We began with a helical minibinder of 91 residues, resting against a universal stress protein from Planctomycetota.

The target: MSVSIHRILCATDFSSPAQQALNYASTLAEKLQAELHVLHVVVEPLPLPGPKGSWILPDAVLPSLIQKAELELAAHTEAISLTTGSRPVCTVQVGYPIEQILKYAQDNEIDLIAVGSQGHTGLSRLLLGSVAEKIVRMATCPVLTVHPQSDR

The starting design: PSLEDLVRVVRSRKNSSDDIKEVLIRVLKGELNMPEEFKEYVEEMKEFIEILSNIDLSSEEGLDEYAKTNYKLYEVQEKMKDYAEEYLRNQ

The two are predicted to dock like this:
């Protein structure tokens, strides 16, 4: 029984490890003639204590975060469109990364998920970051983890 | 931010972990010494909350810092959740 890969999802938190994962996923999608999906999840803001006993509420910041994420996602994927001649399907979601990545993969019938092995706070080169580990454990399709490579 | 402030922040996130809250509350009550690795996560969380609470959201630089720090806070909370869950299971 052969395996067909038609849709590849790359989830990005805009970190350097995520960019390396995106580059790998883009190359793989091109070679397999698969549709590339790129997802960024804007983490839902917390209500936080502010100055003078006030609270900083999510509604005050969320629209700006979404707009910024959309611009940043477009910038990070622009090179892919120029190199391959086709545009990835780019999506910004709001919520919690693990939940939204898994939901997106199910809803869009993703055949392969690519993620960086580390995120913004990852320090161990031998361990998966918390998001990547849970995606590997919980996804219903194959997961490709991409480790950061040395520049030299 | 105090440990009580951290409990409120953990409680407010929709994917919050009862295990993180349990460990923090037991430490506040003196029933548990703060585990060393969990202590490191607590210090990171305090740092990120302080940054988020003081960012100038009217500037593009501030908004960029907010987005990155908010994501880092989420990552630390996921690490804390895993640690707390395993710690309480192994008592």
């Amino acid at each position: 029984m052969s395996v067909s890969i038609h849709r590849i999802l790359c989830a990005t938190d805009f970190s350097s490890p995520a960019q390396q994962a995106l580059n790998y996923a883009s190359t793989l999608a091109e070679k397999l003639q698969a549709e590339l999906h790129v997802l960024h999840v804007v983490v839902e803001p917390l209500p936080l204590p502010g100055p003078k006993g006030s609270w900083i509420l999510p509604d005050a910041v969320l629209p700006s975060l979404i707009q910024k994420a959309e611009l940043e996602l477009a910038a990070h994927t622009e090179a892919i469109s120029l190199t391959t001649g086709s545009r990835p399907v780019c999506t910004v979601q709001v919520g919690y990364p693990i939940e939204q990545i898994l939901k997106y993969a199910q809803d869009n019938e993703i055949d392969l998920i690519a993620v960086g092995s580390q995120g913004h706070t990852g320090l161990s080169r031998l361990l998966l970051g918390s998001v990547a580990e849970k995606i590997v454990r919980m996804a219903t399709c194959p997961v490709l983890t991409v480790h950061p490579q040395s520049d030299r | 931010p105090s440990l009580e402030d951290l409990v409120r922040v953990v409680r407010s996130r929709k994917n919050s972990s009862d295990d993180i809250k349990e460990v923090l509350i037991r430490v506040l009550k003196g029933e548990l010494n703060m585990p060393e690795e969990f202590k490191e996560y607590v210090e990171e969380m305090k740092e990120f909350i302080e940054i988020l609470s003081n960012i100038d959201l009217s500037s593009e630089e501030g908004l960029d810092e907010y987005a990155k720090t908010n994501y880092k806070l989420y990552e630390v909370q996921e690490k804390m959740k895993d640690y707390a869950e395993e710690y309480l299971r192994n008592q």

The binder's fourth helix made most of the contacts. Its Y71 and Y74 lay against a largely nonpolar patch around target V43 and P97, E75 hydrogen-bonded to the target loop at H120 and T121, and E78 and D82 paired with target K134. The first and third helices met the target stretch from P47 to P49. Every structure and outcome here was computed rather than measured, and the predicted effects on binding may be mistaken.

We first tried Q77R, a probable improvement in modelled binding. The binder's glutamine had only grazed target L46, whereas arginine settled against it, while binder R13 let go of the same leucine. Arginine has a long hydrocarbon stem beneath its charge, which plausibly covered the leucine while leaving the tip in water. This variant became the running best.

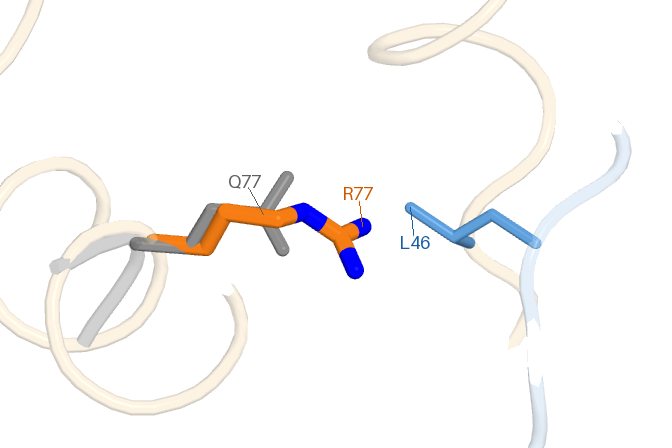
Q77R beside target L46, with the old side chain in gray, the new one in orange and target residues in blue. These views use one predicted model apiece and draw its polar contacts as dashes; a bond that most other predictions lack is treated as absent in the text.

With S12F, predicted affinity was essentially unaltered. Serine already touched target P47, and phenylalanine did the same without finding another partner. Aromatic rings often stack well on proline, but here the extra bulk seemed to add little, and we kept the serine.

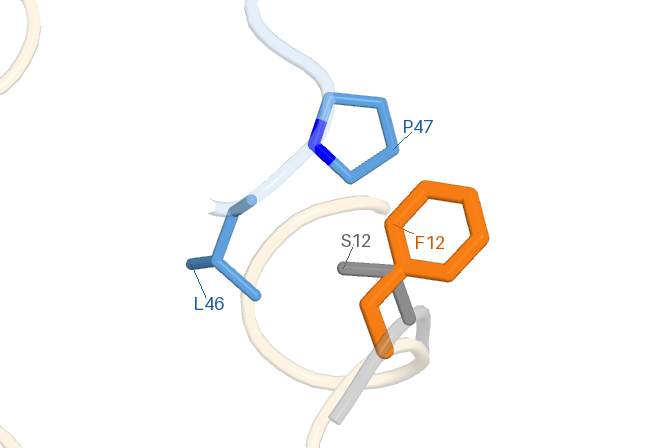
S12F with target L46 and P47.

R13H appeared beneficial to binding in the model. In the running best, this loop arginine was left with just a faint touch on target Y96. Histidine lay against target L46 instead, and binder D5 gained a contact with target W55. A compact ring may have suited the leucine better than a second long, flexible side chain. The mutation was carried forward.

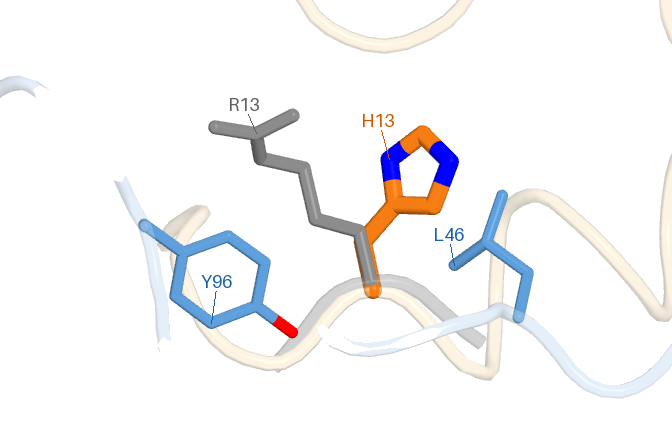
R13H with target L46 and Y96.

Next came H13F, E44K and E60D together, and the combination was predicted to improve binding. Phenylalanine kept the contact with target L46, offering it a greasier ring. Binder positions 44 and 60 had lacked steady partners; now K44 leaned on target L123, and D60 formed a salt bridge with target K68. Binder Y41 also reached target L123 and binder L73 reached target L46, though binder I49 lost target P49. We could not divide the credit among the mutations, and all three entered the running best.

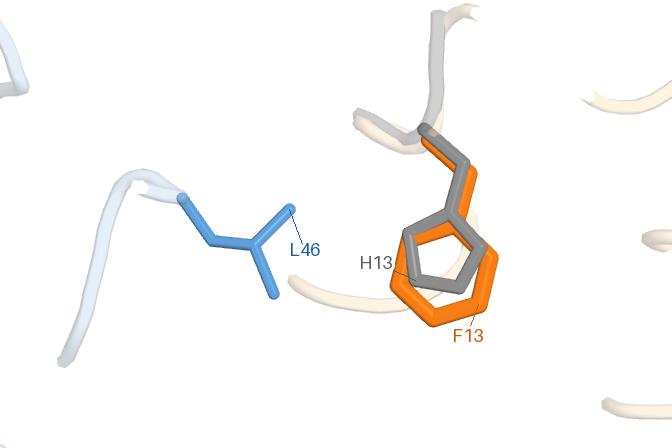
H13F beside target L46.

In our calculations, D5P, K72R and Y74F together weakened binding. Proline largely withdrew from target P49 and W55, while arginine kept target H120 and added T121. Phenylalanine retained most of the tyrosine's neighbours but lost target I98, including the hydrogen bond to its backbone. The missing hydroxyl was a reasonable suspect, although this variant did not isolate it. We kept none of the three.

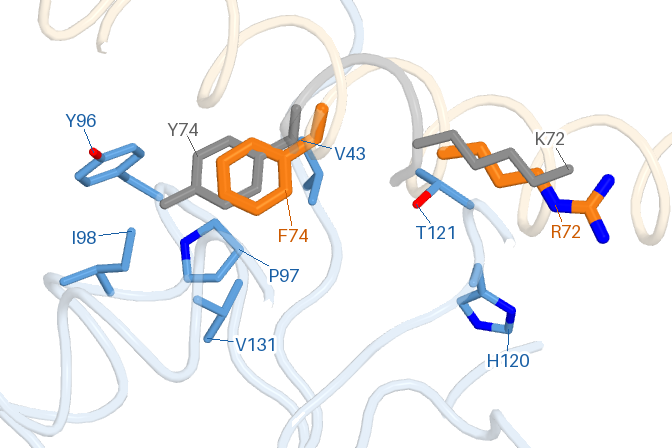
Y74F and K72R with target V43, Y96, P97, I98, H120, T121 and V131.

K44R was probably a wash for predicted binding. Arginine preserved the positive charge but only brushed target L123, where lysine had made firmer contact. That suggested this particular contact contributed little, and lysine stayed.

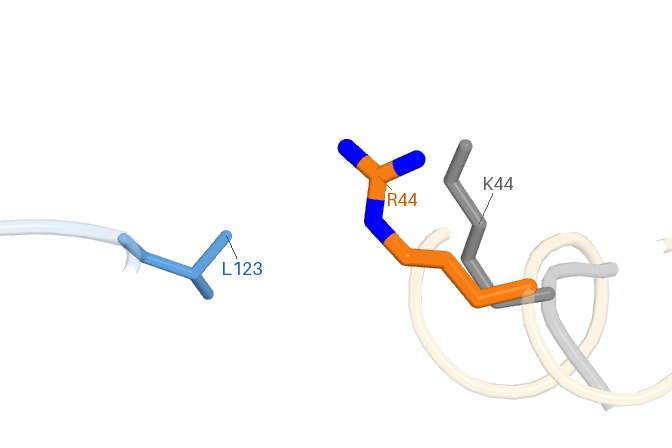
K44R beside target L123.

For V7I, E75M and R77M combined, predicted affinity was compromised. Binder position 7 had no lasting contact with either side chain. Glutamate 75 had lain against target G119 and T121 and hydrogen-bonded to the backbone of H120 and T121. Methionine, which cannot replace a carboxylate in such bonds, rested on target S130 and V131 instead. At binder position 77, methionine scarcely reached target L46. Either loss could have mattered, and the running best stood.

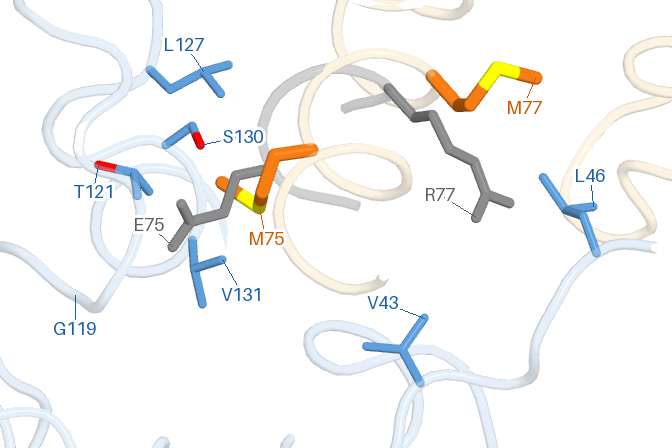
E75M and R77M with target V43, L46, G119, T121, S130 and V131.

The trio Y66W, A67S and N70D appeared detrimental to modelled binding. Tryptophan kept target V61 and L65 and added L48, and serine, like alanine, hardly met L65. Aspartate stayed beside target V43 but lost the asparagine's hydrogen bond to its backbone. An amide can donate a hydrogen bond to a backbone carbonyl and a carboxylate cannot, which offered one possible explanation. Binder contacts with target L123 and L46 also thinned, and we set the variant aside.

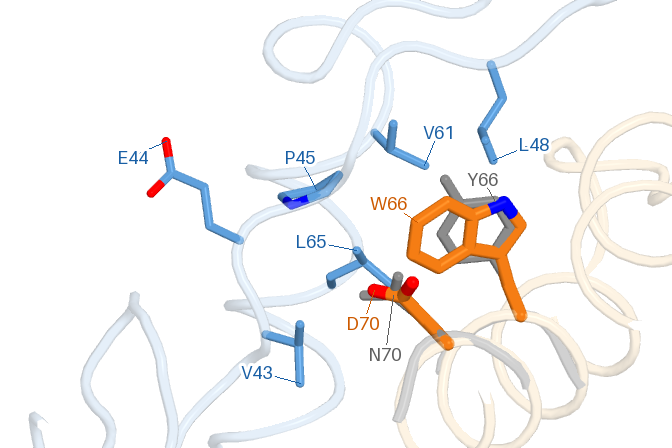
Y66W and N70D with target V43, E44, P45, L48, V61 and L65.

V9M, Y74V and R77I together were predicted to weaken binding greatly. Binder V9 had nestled against target L48 and W55, while methionine only skimmed the stretch from L46 to L48. Valine at 74 retained target V43 alone, giving up Y96, P97, V131 and the hydrogen bond to I98. Isoleucine at 77 made little contact with target L46. With three sites loosened at once, no single mutation could take the blame, and none was retained.

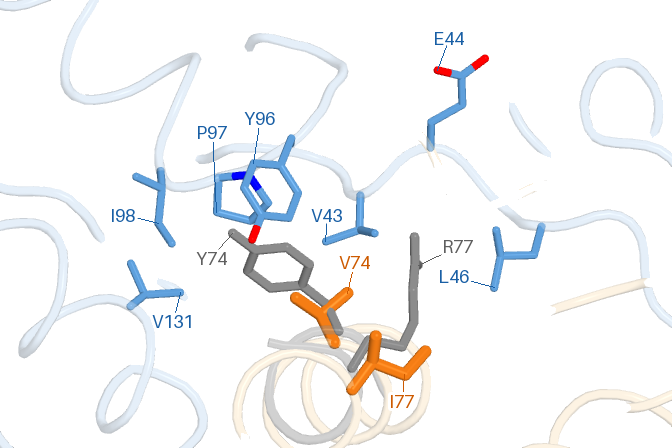
Y74V and R77I with target V43, E44, L46, Y96, P97, I98 and V131.

Our calculations left binding about the same with A67G. The alanine was only marginally in touch with target L65, as was glycine, so removing the methyl group probably exposed little. Binder L73 slipped off target L46 without evident cost. We stayed with alanine.

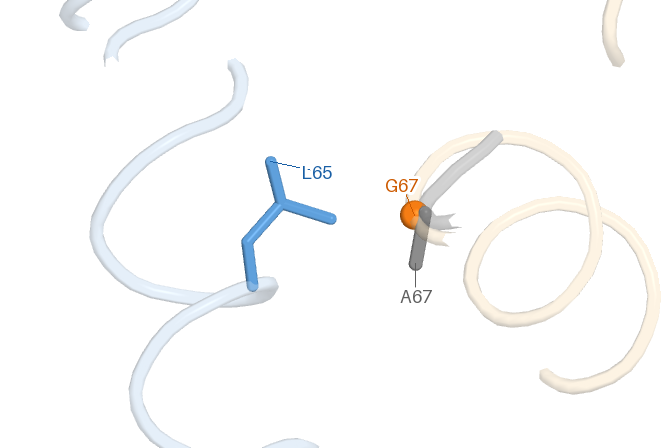
A67G beside target L65.

D82E, too, was a probable wash in the model. The longer acid lost the salt bridge to target K134 and remained near the like charge of target E133. Exposed ion pairs compete with water, which may be why this one seemed dispensable. The running best kept its aspartate.

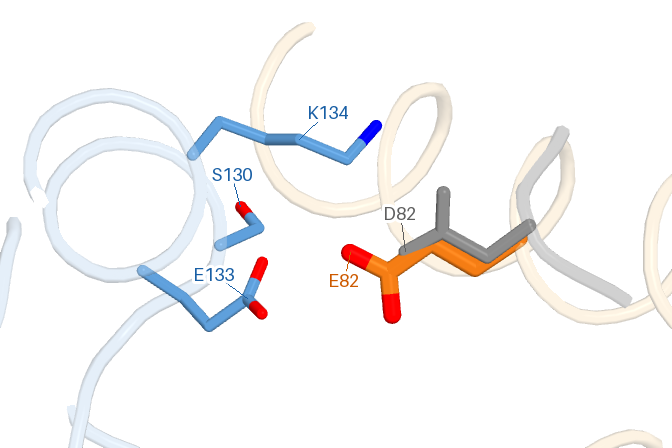
D82E with target S130, E133 and K134.

With D5V, Y66W and E78T, expected affinity fell. Valine held target P49 but lost W55. Tryptophan again kept target V61 and L65, this time adding P45, while binder L57 came away from V61. Threonine touched target S130, surrendering the glutamate's contact with I98 and its bonds to K134. The larger ring at 66 had now added a contact in two weaker variants, though it was never tested alone. These mutations were dropped.

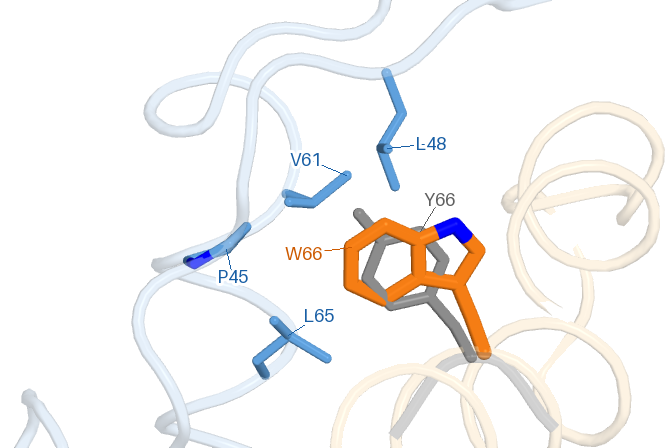
Y66W with target P45, L48, V61 and L65.

R77M by itself appeared detrimental to predicted binding, and we retained arginine. Methionine found no steady partner where arginine had covered target L46. Being hydrophobic was evidently not enough. Glutamine, methionine and isoleucine had all failed to settle on that leucine, so arginine's reach was a likely advantage.

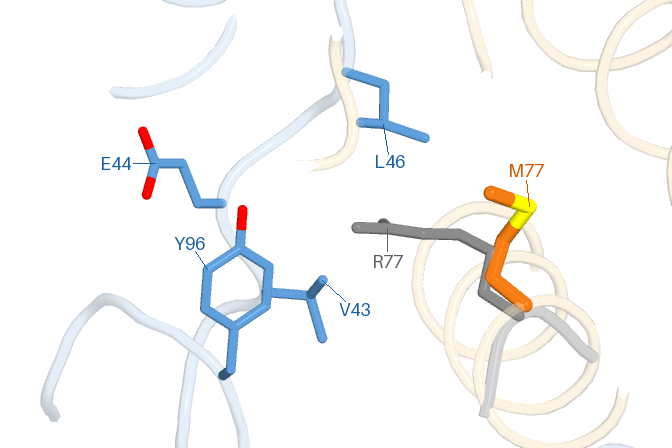
R77M with target V43, E44, L46 and Y96.

E78V had no clear effect on computed binding. Valine gave up the salt bridge and hydrogen bond to target K134, but still lay against that lysine and I98, and also touched S130. Nonpolar contact may have compensated, or the charge pair may have been worth little. Glutamate remained in the running best.

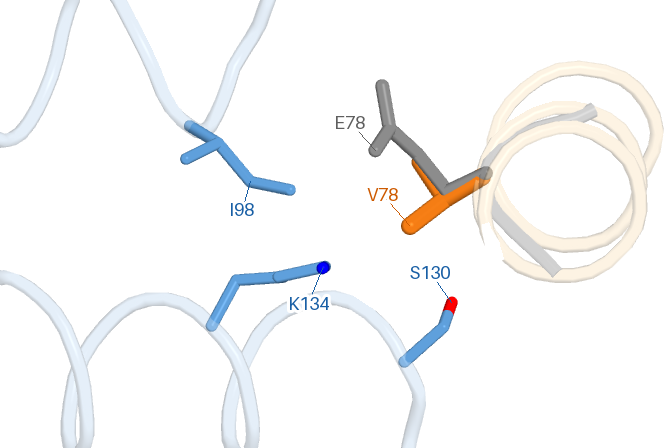
E78V with target I98, S130 and K134.

In the calculations, E75P was predicted to weaken binding. Proline lost the hydrogen bonds to target H120, T121 and S130, leaving only a glancing contact with V131. Both replacements at 75 had thus abandoned the loop, suggesting that its bonds outweighed the glutamate's proximity to the like charge of target D13. Proline could also have strained the binder's helix. We did not keep it.

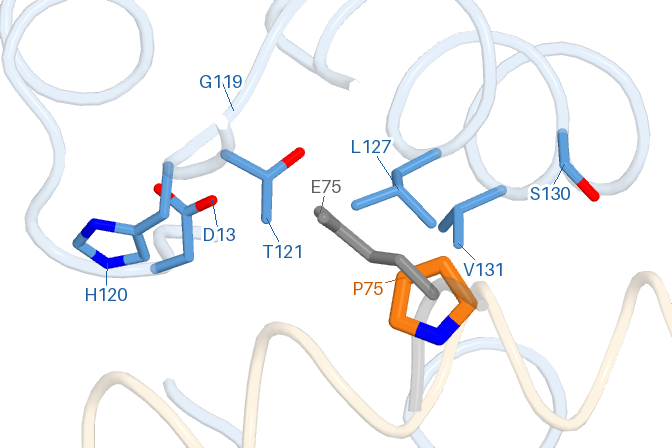
E75P with target D13, G119, H120, T121, S130 and V131.

Y74K was a probable impairment of modelled binding, and a large one. Lysine still touched target V43 and Y96 but lost P97, V131 and I98, along with the backbone hydrogen bond. Nearby, binder Y71 lost target P97, and binder E75 lost its bond to target H120. A thin, charged chain presumably could not stand in for a broad ring on this nonpolar patch. This single mutation showed how much depended on the tyrosine, which stayed.

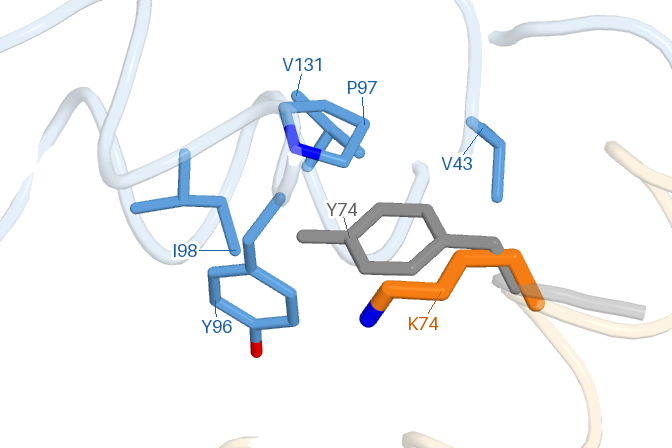
Y74K with target V43, Y96, P97, I98 and V131.

For D64E, predicted affinity was about unchanged. Both acids lay against target K68, formed a salt bridge with it and sat near the like charge of target E72. The flexible lysine seemed to accommodate either length, and we left the aspartate in place.

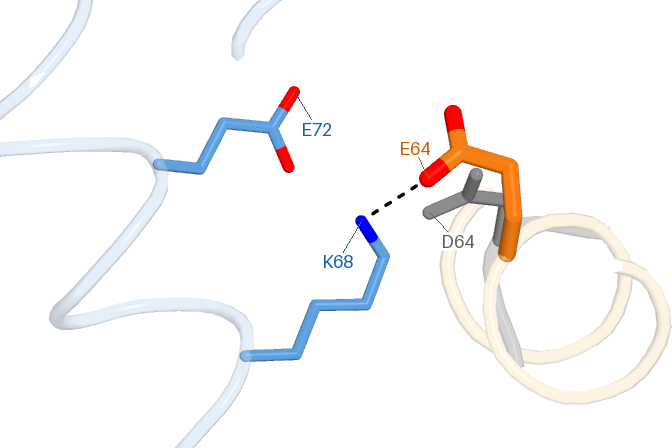
D64E with target K68 and E72.

The best design overall was therefore the one reached with the fourth variant, carrying R13F, E44K, E60D and Q77R relative to the start. It was predicted to bind far better than the starting design, and its interface was modelled with confidence.

Its sequence: PSLEDLVRVVRSFKNSSDDIKEVLIRVLKGELNMPEEFKEYVEKMKEFIEILSNIDLSSDEGLDEYAKTNYKLYEVREKMKDYAEEYLRNQ

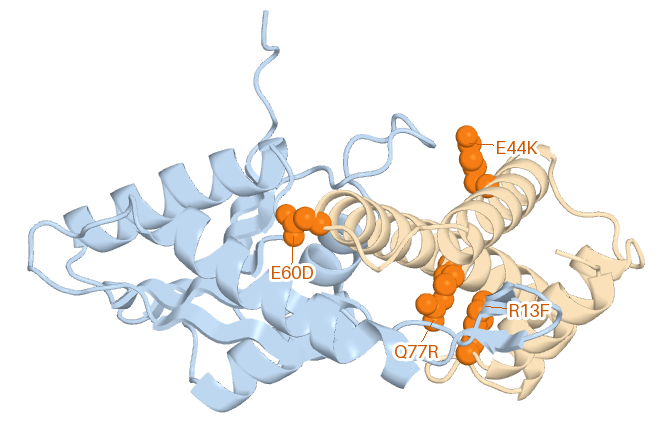
The whole final complex, with the target in pale blue, the binder in pale orange and side chains that differ from the start as orange spheres.

So what did this target want from a binder? Above all, the predictions favored tyrosine at binder position 74, with a ring to cover target V43, Y96, P97 and V131 and a hydroxyl able to reach the backbone of I98. They favored glutamate at 75, bonded to the loop at target H120 and T121. They also rewarded covering target L46, with a long arginine at binder 77 and a ring at 13, where histidine helped alone and phenylalanine as part of a group.

The evidence was less direct for keeping binder V9 against target L48 and W55, N70 bonded to the backbone of target V43, and D5 and Y66 as they were, since these changed only alongside other mutations. Binder positions 12, 44, 64, 67, 78 and 82 each tolerated a substitution, and neither salt bridge to target K134 seemed essential individually. The predictions argued against lysine at 74, proline at 75 and methionine at 77, and more broadly against giving up hydrogen bonds to the target's backbone or assuming that a bigger or greasier side chain would fit better.